# Changing a minibinder against GrpE

The target is protein GrpE from the Parcubacteria group.

Target sequence: MVQKKKSPKEILAERDKYLAGWQRAQADYVNLQKEMEENRSKYAAYAKQDILEEILPIIDHFEEGLKHIPKDQKKESWITGIEHIKKQLDDFCGRQGLESFGKKGDEFDPEKHEALSQEENDKMEGKVIKVVKKGYIRGEKVIRPAQVVVGSKAKKK

Starting binder sequence: SIREFIEELLEIILRYLLKAIRNGHKELQAKAFEYLVKILMKLMDPEIREKLRRLIKAFRRGDAEETEKLAEEIIEIIERRSRRRRRRRRRR

Predicted starting complex, target first:
Amino acid sequence: MVQKKKSPKEILAERDKYLAGWQRAQADYVNLQKEMEENRSKYAAYAKQDILEEILPIIDHFEEGLKHIPKDQKKESWITGIEHIKKQLDDFCGRQGLESFGKKGDEFDPEKHEALSQEENDKMEGKVIKVVKKGYIRGEKVIRPAQVVVGSKAKKK
Amino acid sequence: SIREFIEELLEIILRYLLKAIRNGHKELQAKAFEYLVKILMKLMDPEIREKLRRLIKAFRRGDAEETEKLAEEIIEIIERRSRRRRRRRRRR
């Protein structure tokens, strides 16, 4: 059970080796925490996108309901209150980068529009005649195309 | 954060449900309910999740009073947390 006596130089070298290892482990731990946070942020962005896509039918339904309220009821205070809440939903979506598009007269763009049908209208050929459902875009990504009716050239036979 | 995102959306839908209940609009209530069930599956906060689960059960059995009570409780929790976050982020 004889232990070799280490020189002061050997003791210092061992200390420095362990200190470097400890410092490397600390750096690795910090880097792992950063990577975990970045992955969490990435998955959170995907979850937000998925939820936003799921609420688009909600927005459509509220718009349909409000659009068809009889004119003698439109000034009732509770209808105004519902319109205010709809605006809060629109503002919430806007803060997430979600923007609506699709209006009568737009040039048909197959990357932004889905043509549900065509109607003969020489003046509106290749243009949106009616918007059935708004499209939504987030940044440069089309989340949902606008569902539209497109004008087409009348045929003769 | 995703938690804050879901809670803010939940608050908006709950306010819509409350307005529909208080004015007797069954179609709007049913639509709001449909989306509350979807949001329940995404909630991470145990307290809010449990209260929403109880709200959903109360609404299904036609208990408008309990539904409104639980909706107001959830909104208050969310608003209280939002006020705390705004104070920490503002500089004057």

All structures and outcomes here are computed predictions, with nothing measured in a laboratory.

## 1. Position 23

What follows from changing the binder's N to M at position 23, in its first helix?

Prediction: The variant ranks worse, so the starting design remains the incumbent. N23 rests against target W78, whereas the methionine variant cannot be placed reliably. A longer side chain may fit poorly there.

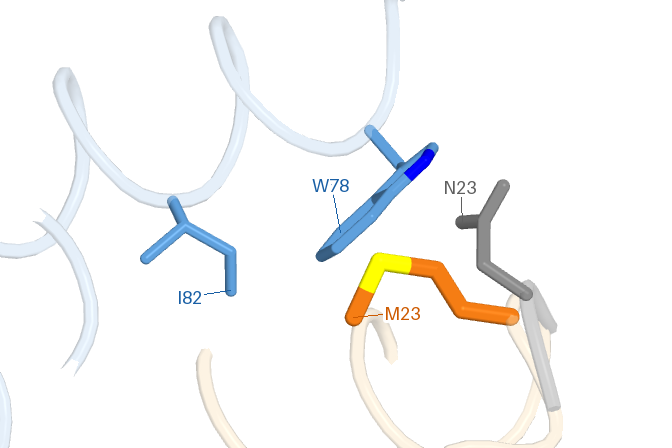
N to M at position 23, with the old side chain gray, the new one orange, and target W78 and I82 blue. Here and below, any dashes link polar atoms that lie close in one sampled model; the text counts only contacts that most of the models share.

## 2. Positions 13 and 35

What about I to T at position 13 with Y to S at position 35?

Prediction: The modelled interface deteriorates sharply. Binder I13 grazes target I58, while Y35, in the second helix, lies against target P57 and I58 and hydrogen-bonds to the latter's backbone. No dependable pose remains, perhaps because both replacements offer less nonpolar surface.

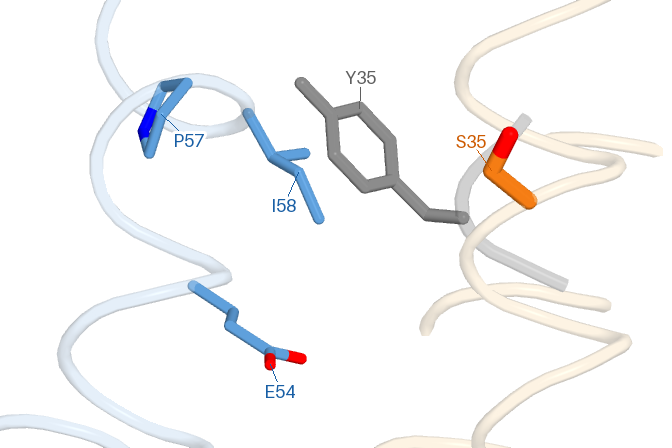
Y to S at position 35, overlaid on the earlier pose, with target E54, P57 and I58.

## 3. Positions 6 and 27

How does I to F at position 6 fare with E to D at position 27?

Prediction: It ranks far worse. Binder I6 touches target I51 and binder E27 touches target H61, but the variant's placement is uncertain. Crowding by the ring or the acid's shorter reach could be responsible.

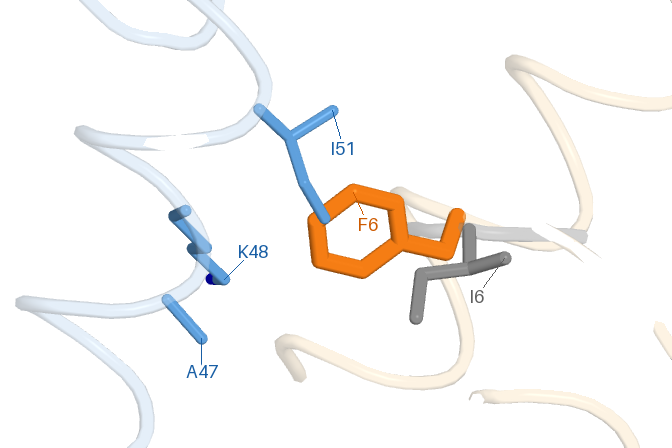
I to F at position 6, overlaid on the earlier pose, with target A47, K48 and I51.

## 4. Position 12

What does I to V at position 12 do?

Prediction: The change is computed to be unfavorable. I12, in the binder's first helix, nestles against target L89 and F92. Valine, one carbon smaller, gives no convincing pose and may underfill this hydrophobic patch.

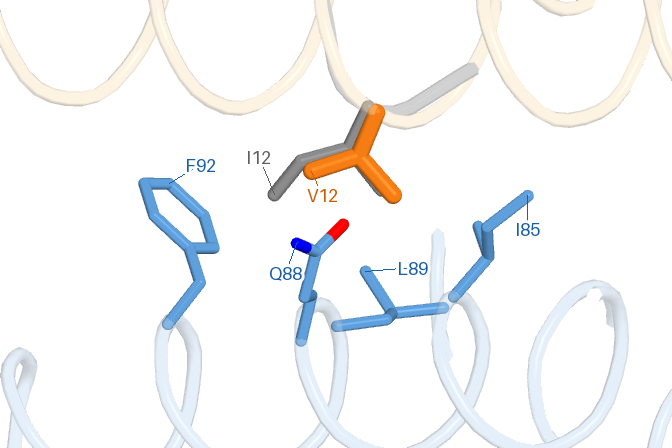
I to V at position 12, overlaid on the earlier pose, with target L89 and F92.

## 5. Positions 5 and 27

What if F to L at position 5 accompanies E to P at position 27?

Prediction: The pair ranks far worse, with no reliable placement. Binder F5 spans target K48, I51, L52, F92 and Q96, and leucine may cover less. Proline could also disturb the second helix where E27 meets target H61.

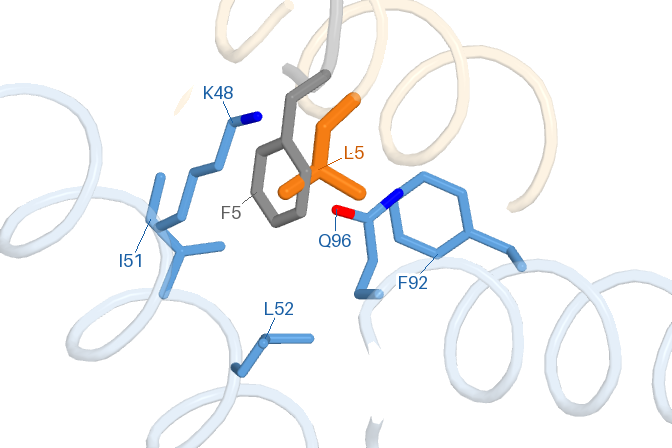
F to L at position 5, overlaid on the earlier pose, with target I51, L52 and F92.

## 6. Position 16

How does the binder respond to Y to R at position 16?

Prediction: Its modelled interface deteriorates greatly. The Y16 ring, on the first helix, sits among target F62, I82 and I85. Arginine leaves the pose unresolved, plausibly because a charge is costly among these nonpolar residues.

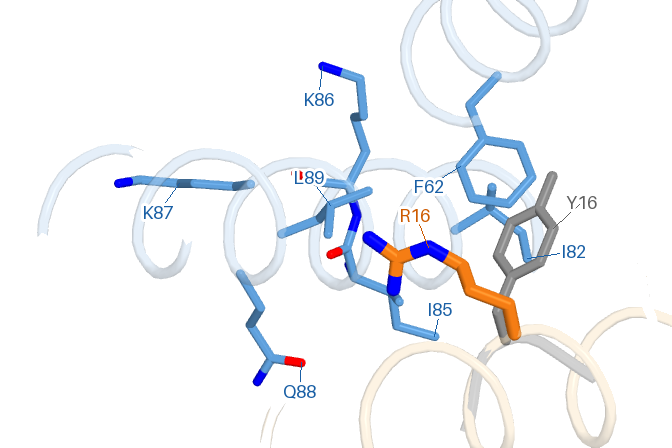
Y to R at position 16, overlaid on the earlier pose, with target F62, I82 and I85.

## 7. Position 12

What is the effect of I to Q at position 12?

Prediction: It is computed to be strongly unfavorable. Isoleucine meets target L89 and F92, while polar glutamine yields no trustworthy arrangement. Taken with valine, this suggests that size matters here and nonpolar character matters more.

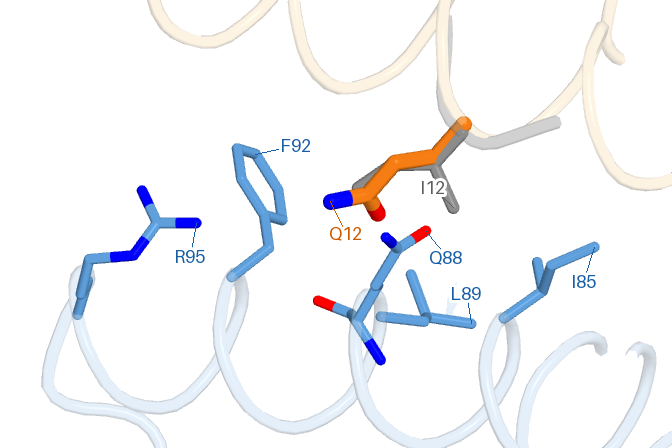
I to Q at position 12, overlaid on the earlier pose, with target L89 and F92.

## 8. Positions 13 and 19

What comes of I to L at position 13 with K to I at position 19?

Prediction: The modelled interface improves, and this variant becomes the incumbent. Binder L13 settles against target I58, which I13 only brushes. Further along the first helix, I19 keeps lysine's contacts with target G81, I82 and I85 and adds W78. Better hydrophobic packing is a likely reason, though neither change is tested alone.

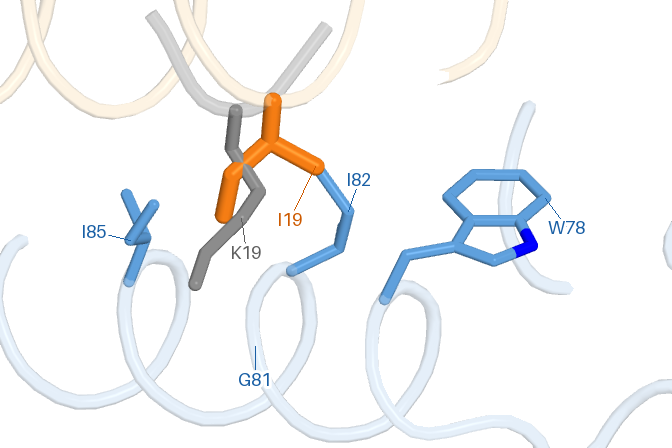
K to I at position 19, with target W78, G81, I82 and I85.

## 9. Positions 8 and 35

How about E to M at position 8 with Y to F at position 35?

Prediction: This ranks far worse than the incumbent and has no dependable pose. Binder E8 touches target F92 and forms a salt bridge with target R95, which methionine cannot do. Binder Y35, against target I58, loses its hydroxyl. Either loss could contribute.

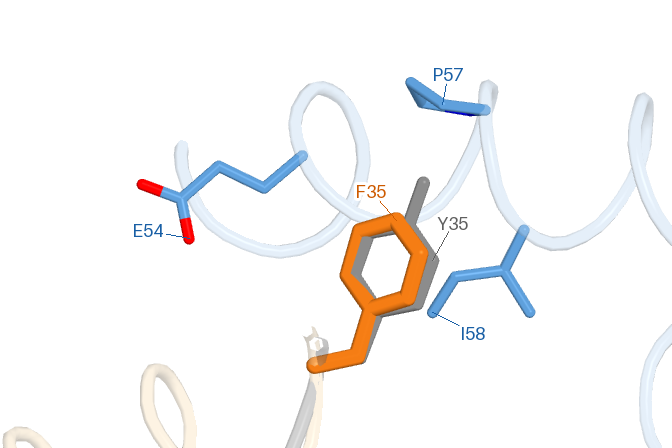
Y to F at position 35, overlaid on the earlier pose, with target E54, P57 and I58.

## 10. Positions 19 and 27

What happens with I to R at position 19 and E to D at position 27?

Prediction: Together they are computed to be highly unfavorable. Binder R19 still reaches target G81, I82 and I85 but loses W78. Neither acid at position 27 holds a lasting target contact, so suspicion falls on arginine's charge in a nonpolar patch, without proof.

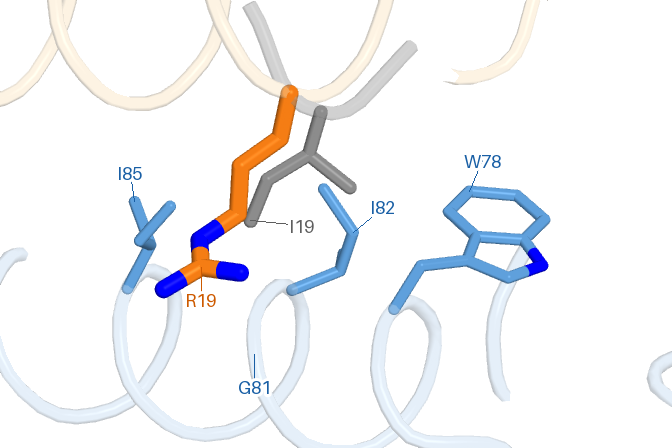
I to R at position 19, with target W78, G81, I82 and I85.

## 11. Positions 8 and 9

Where does E to D at position 8 with L to F at position 9 rank?

Prediction: It ranks far worse. Binder D8 keeps target F92 but loses the salt bridge to R95. Binder F9 adds target I58 and L89 to leucine's I55 and F92. The extra contacts may reflect crowding, or fail to repay the lost bridge.

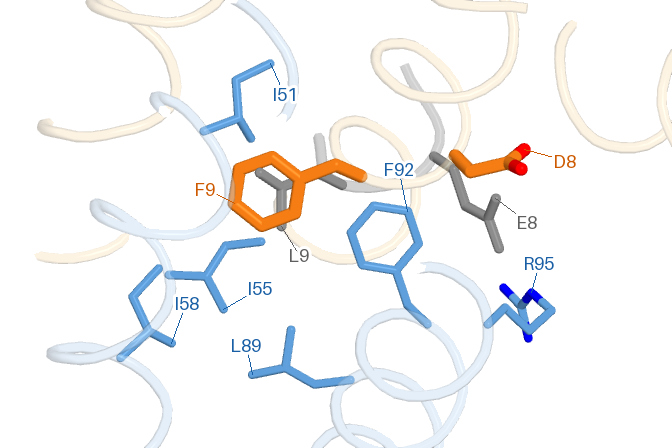
L to F at position 9 and E to D at position 8, with target I55, I58, L89, F92 and R95.

## 12. Position 5

What does F to L at position 5 do alone?

Prediction: The modelled interface deteriorates. Leucine retains target K48, I51, F92 and Q96 but no longer reaches L52, suggesting that the larger ring fills this site better.

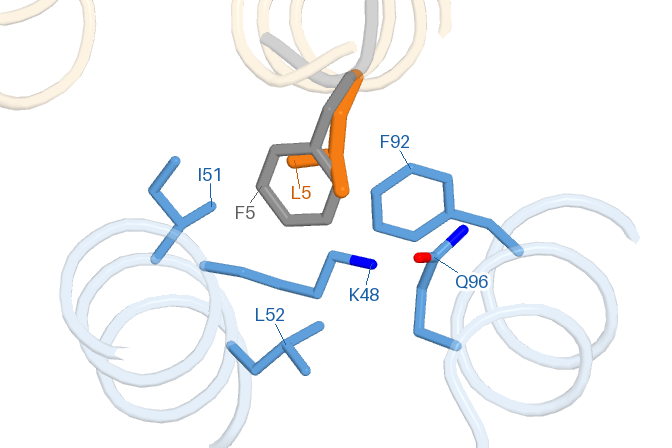
F to L at position 5, with target K48, I51, L52, F92 and Q96.

## 13. Position 28

How does L to Y at position 28, in the second helix, compare?

Prediction: It ranks about level with the incumbent and is not kept. Leucine touches target H61, and tyrosine reaches both H61 and W78. There seems to be room for a ring, but no predicted gain from it.

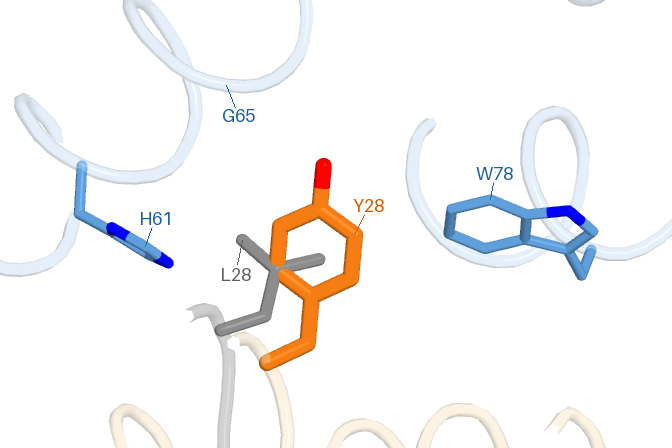
L to Y at position 28, with target H61, G65 and W78.

## 14. Positions 13 and 42

What results from L to V at position 13 with K to E at position 42?

Prediction: The modelled interface deteriorates severely. The shorter V13 loses hold of target I58. Binder E42 still touches target I51 but gives up lysine's salt bridge to target E54, which may now repel it. Packing and charge could both play a part.

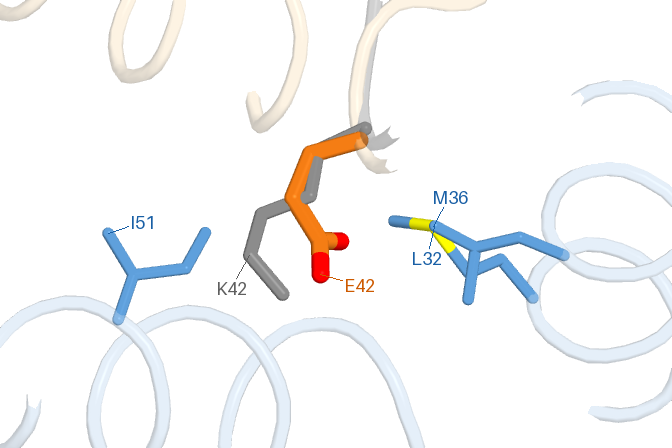
K to E at position 42, with the old binder overlaid on the new pose and target L32, M36 and I51.

## 15. Position 29

What about Q to F at position 29, in the second helix?

Prediction: The change is computed to be favorable and joins the incumbent. Neither residue contacts the target consistently, so direct contacts do not explain this. Elsewhere, binder L28 gains target W78, and binder K31 gains target P57 and I58. The ring may help seat the second helix.

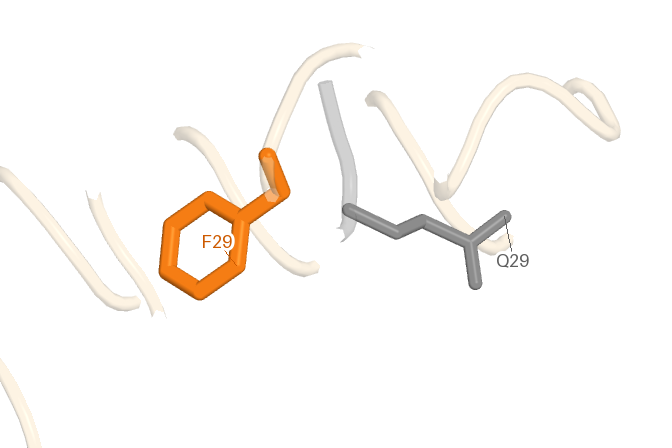
Q to F at position 29, with no target residue near enough to draw.

## 16. Positions 28 and 43

How does L to H at position 28 fare with L to N at position 43?

Prediction: The variant ranks worse. Position 28 trades packing against target W78 for a backbone hydrogen bond with target H61, while loop position 43 has no stable target contact either way. Binder L40 gains target I51, but binder Y16 loses target I85 and binder K31 loses target P57 and I58, suggesting a shifted fit.

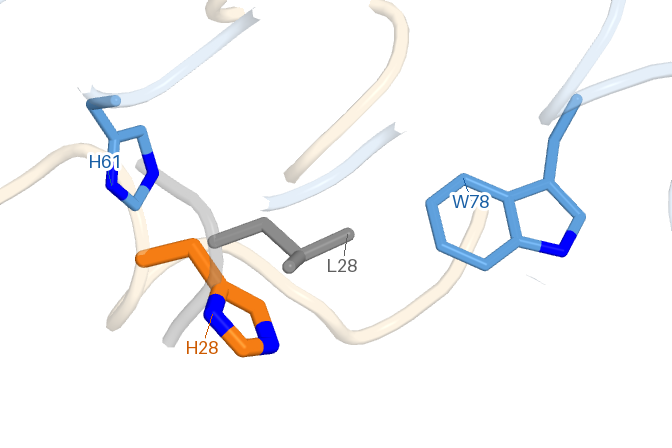
L to H at position 28, with target H61 and W78.

## 17. Positions 8 and 31

What if E to M at position 8 comes with K to L at position 31?

Prediction: The pair is computed to be very unfavorable, and the pose becomes uncertain. Methionine cannot keep the salt bridge to target R95, and leucine may not match lysine's reach across target P57, I58 and H61. Their effects cannot be separated.

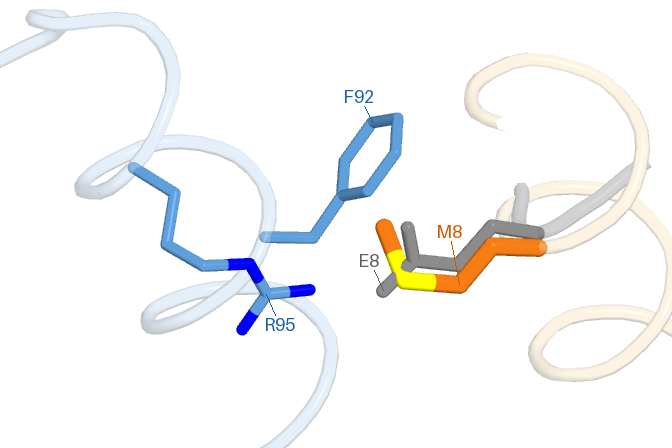
E to M at position 8, overlaid on the earlier pose, with target F92 and R95.

## 18. Positions 25 and 35

What follows from H to R at position 25 with Y to L at position 35?

Prediction: The variant ranks about the same, and the incumbent stays. In the binder's loop, arginine rests on target W78 as histidine does. Binder L35 keeps target E54, I55 and I58 but lacks tyrosine's hydrogen bond to E54. Binder K38 gains salt bridges to target D50 and E54, perhaps offsetting the contacts that binder I2, K31 and K42 lose with target A47, I58 and E54, respectively.

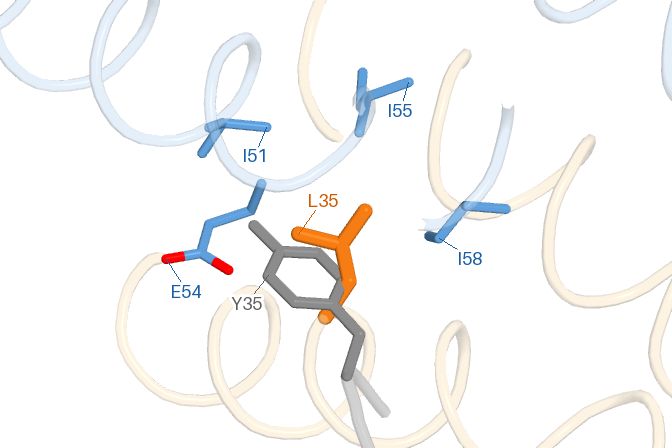
Y to L at position 35, with target I51, E54, I55 and I58.

## What does this target want from a binder?

The best design ranks far better than the start and has a confidently predicted interface. It carries I to L at position 13, K to I at position 19 and Q to F at position 29.

Final binder sequence: SIREFIEELLEILLRYLLIAIRNGHKELFAKAFEYLVKILMKLMDPEIREKLRRLIKAFRRGDAEETEKLAEEIIEIIERRSRRRRRRRRRR

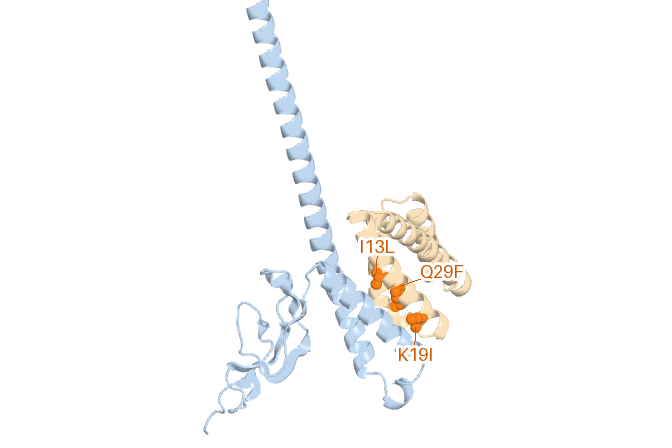
The final complex, with the target pale blue, the binder pale orange and side chains that differ from the start as orange spheres.

The predictions favor a hydrophobic face along the binder's first helix: phenylalanine at 5 against target L52 and F92, isoleucine at 12 against target L89 and F92, and tyrosine at 16 among target F62, I82 and I85. Binder I6 and L9 extend this face. Binder L13 and I19 are favored as a pair, although their added contacts with target I58 and W78 are not evident in the final model.

Around that face, the predictions favor keeping binder N23 beside target W78, binder E8 paired with target R95, and a lysine near target E54, though the evidence for both salt bridges comes from paired changes. On the second helix, F29 appears to help indirectly and K31 lies across target P57, I58 and H61. Positions 28 and 35 seem to accept either leucine or tyrosine.

The predictions argue against shrinking binder positions 5 or 12, putting polar or charged groups into the hydrophobic face, and assuming that an extra contact makes a better design.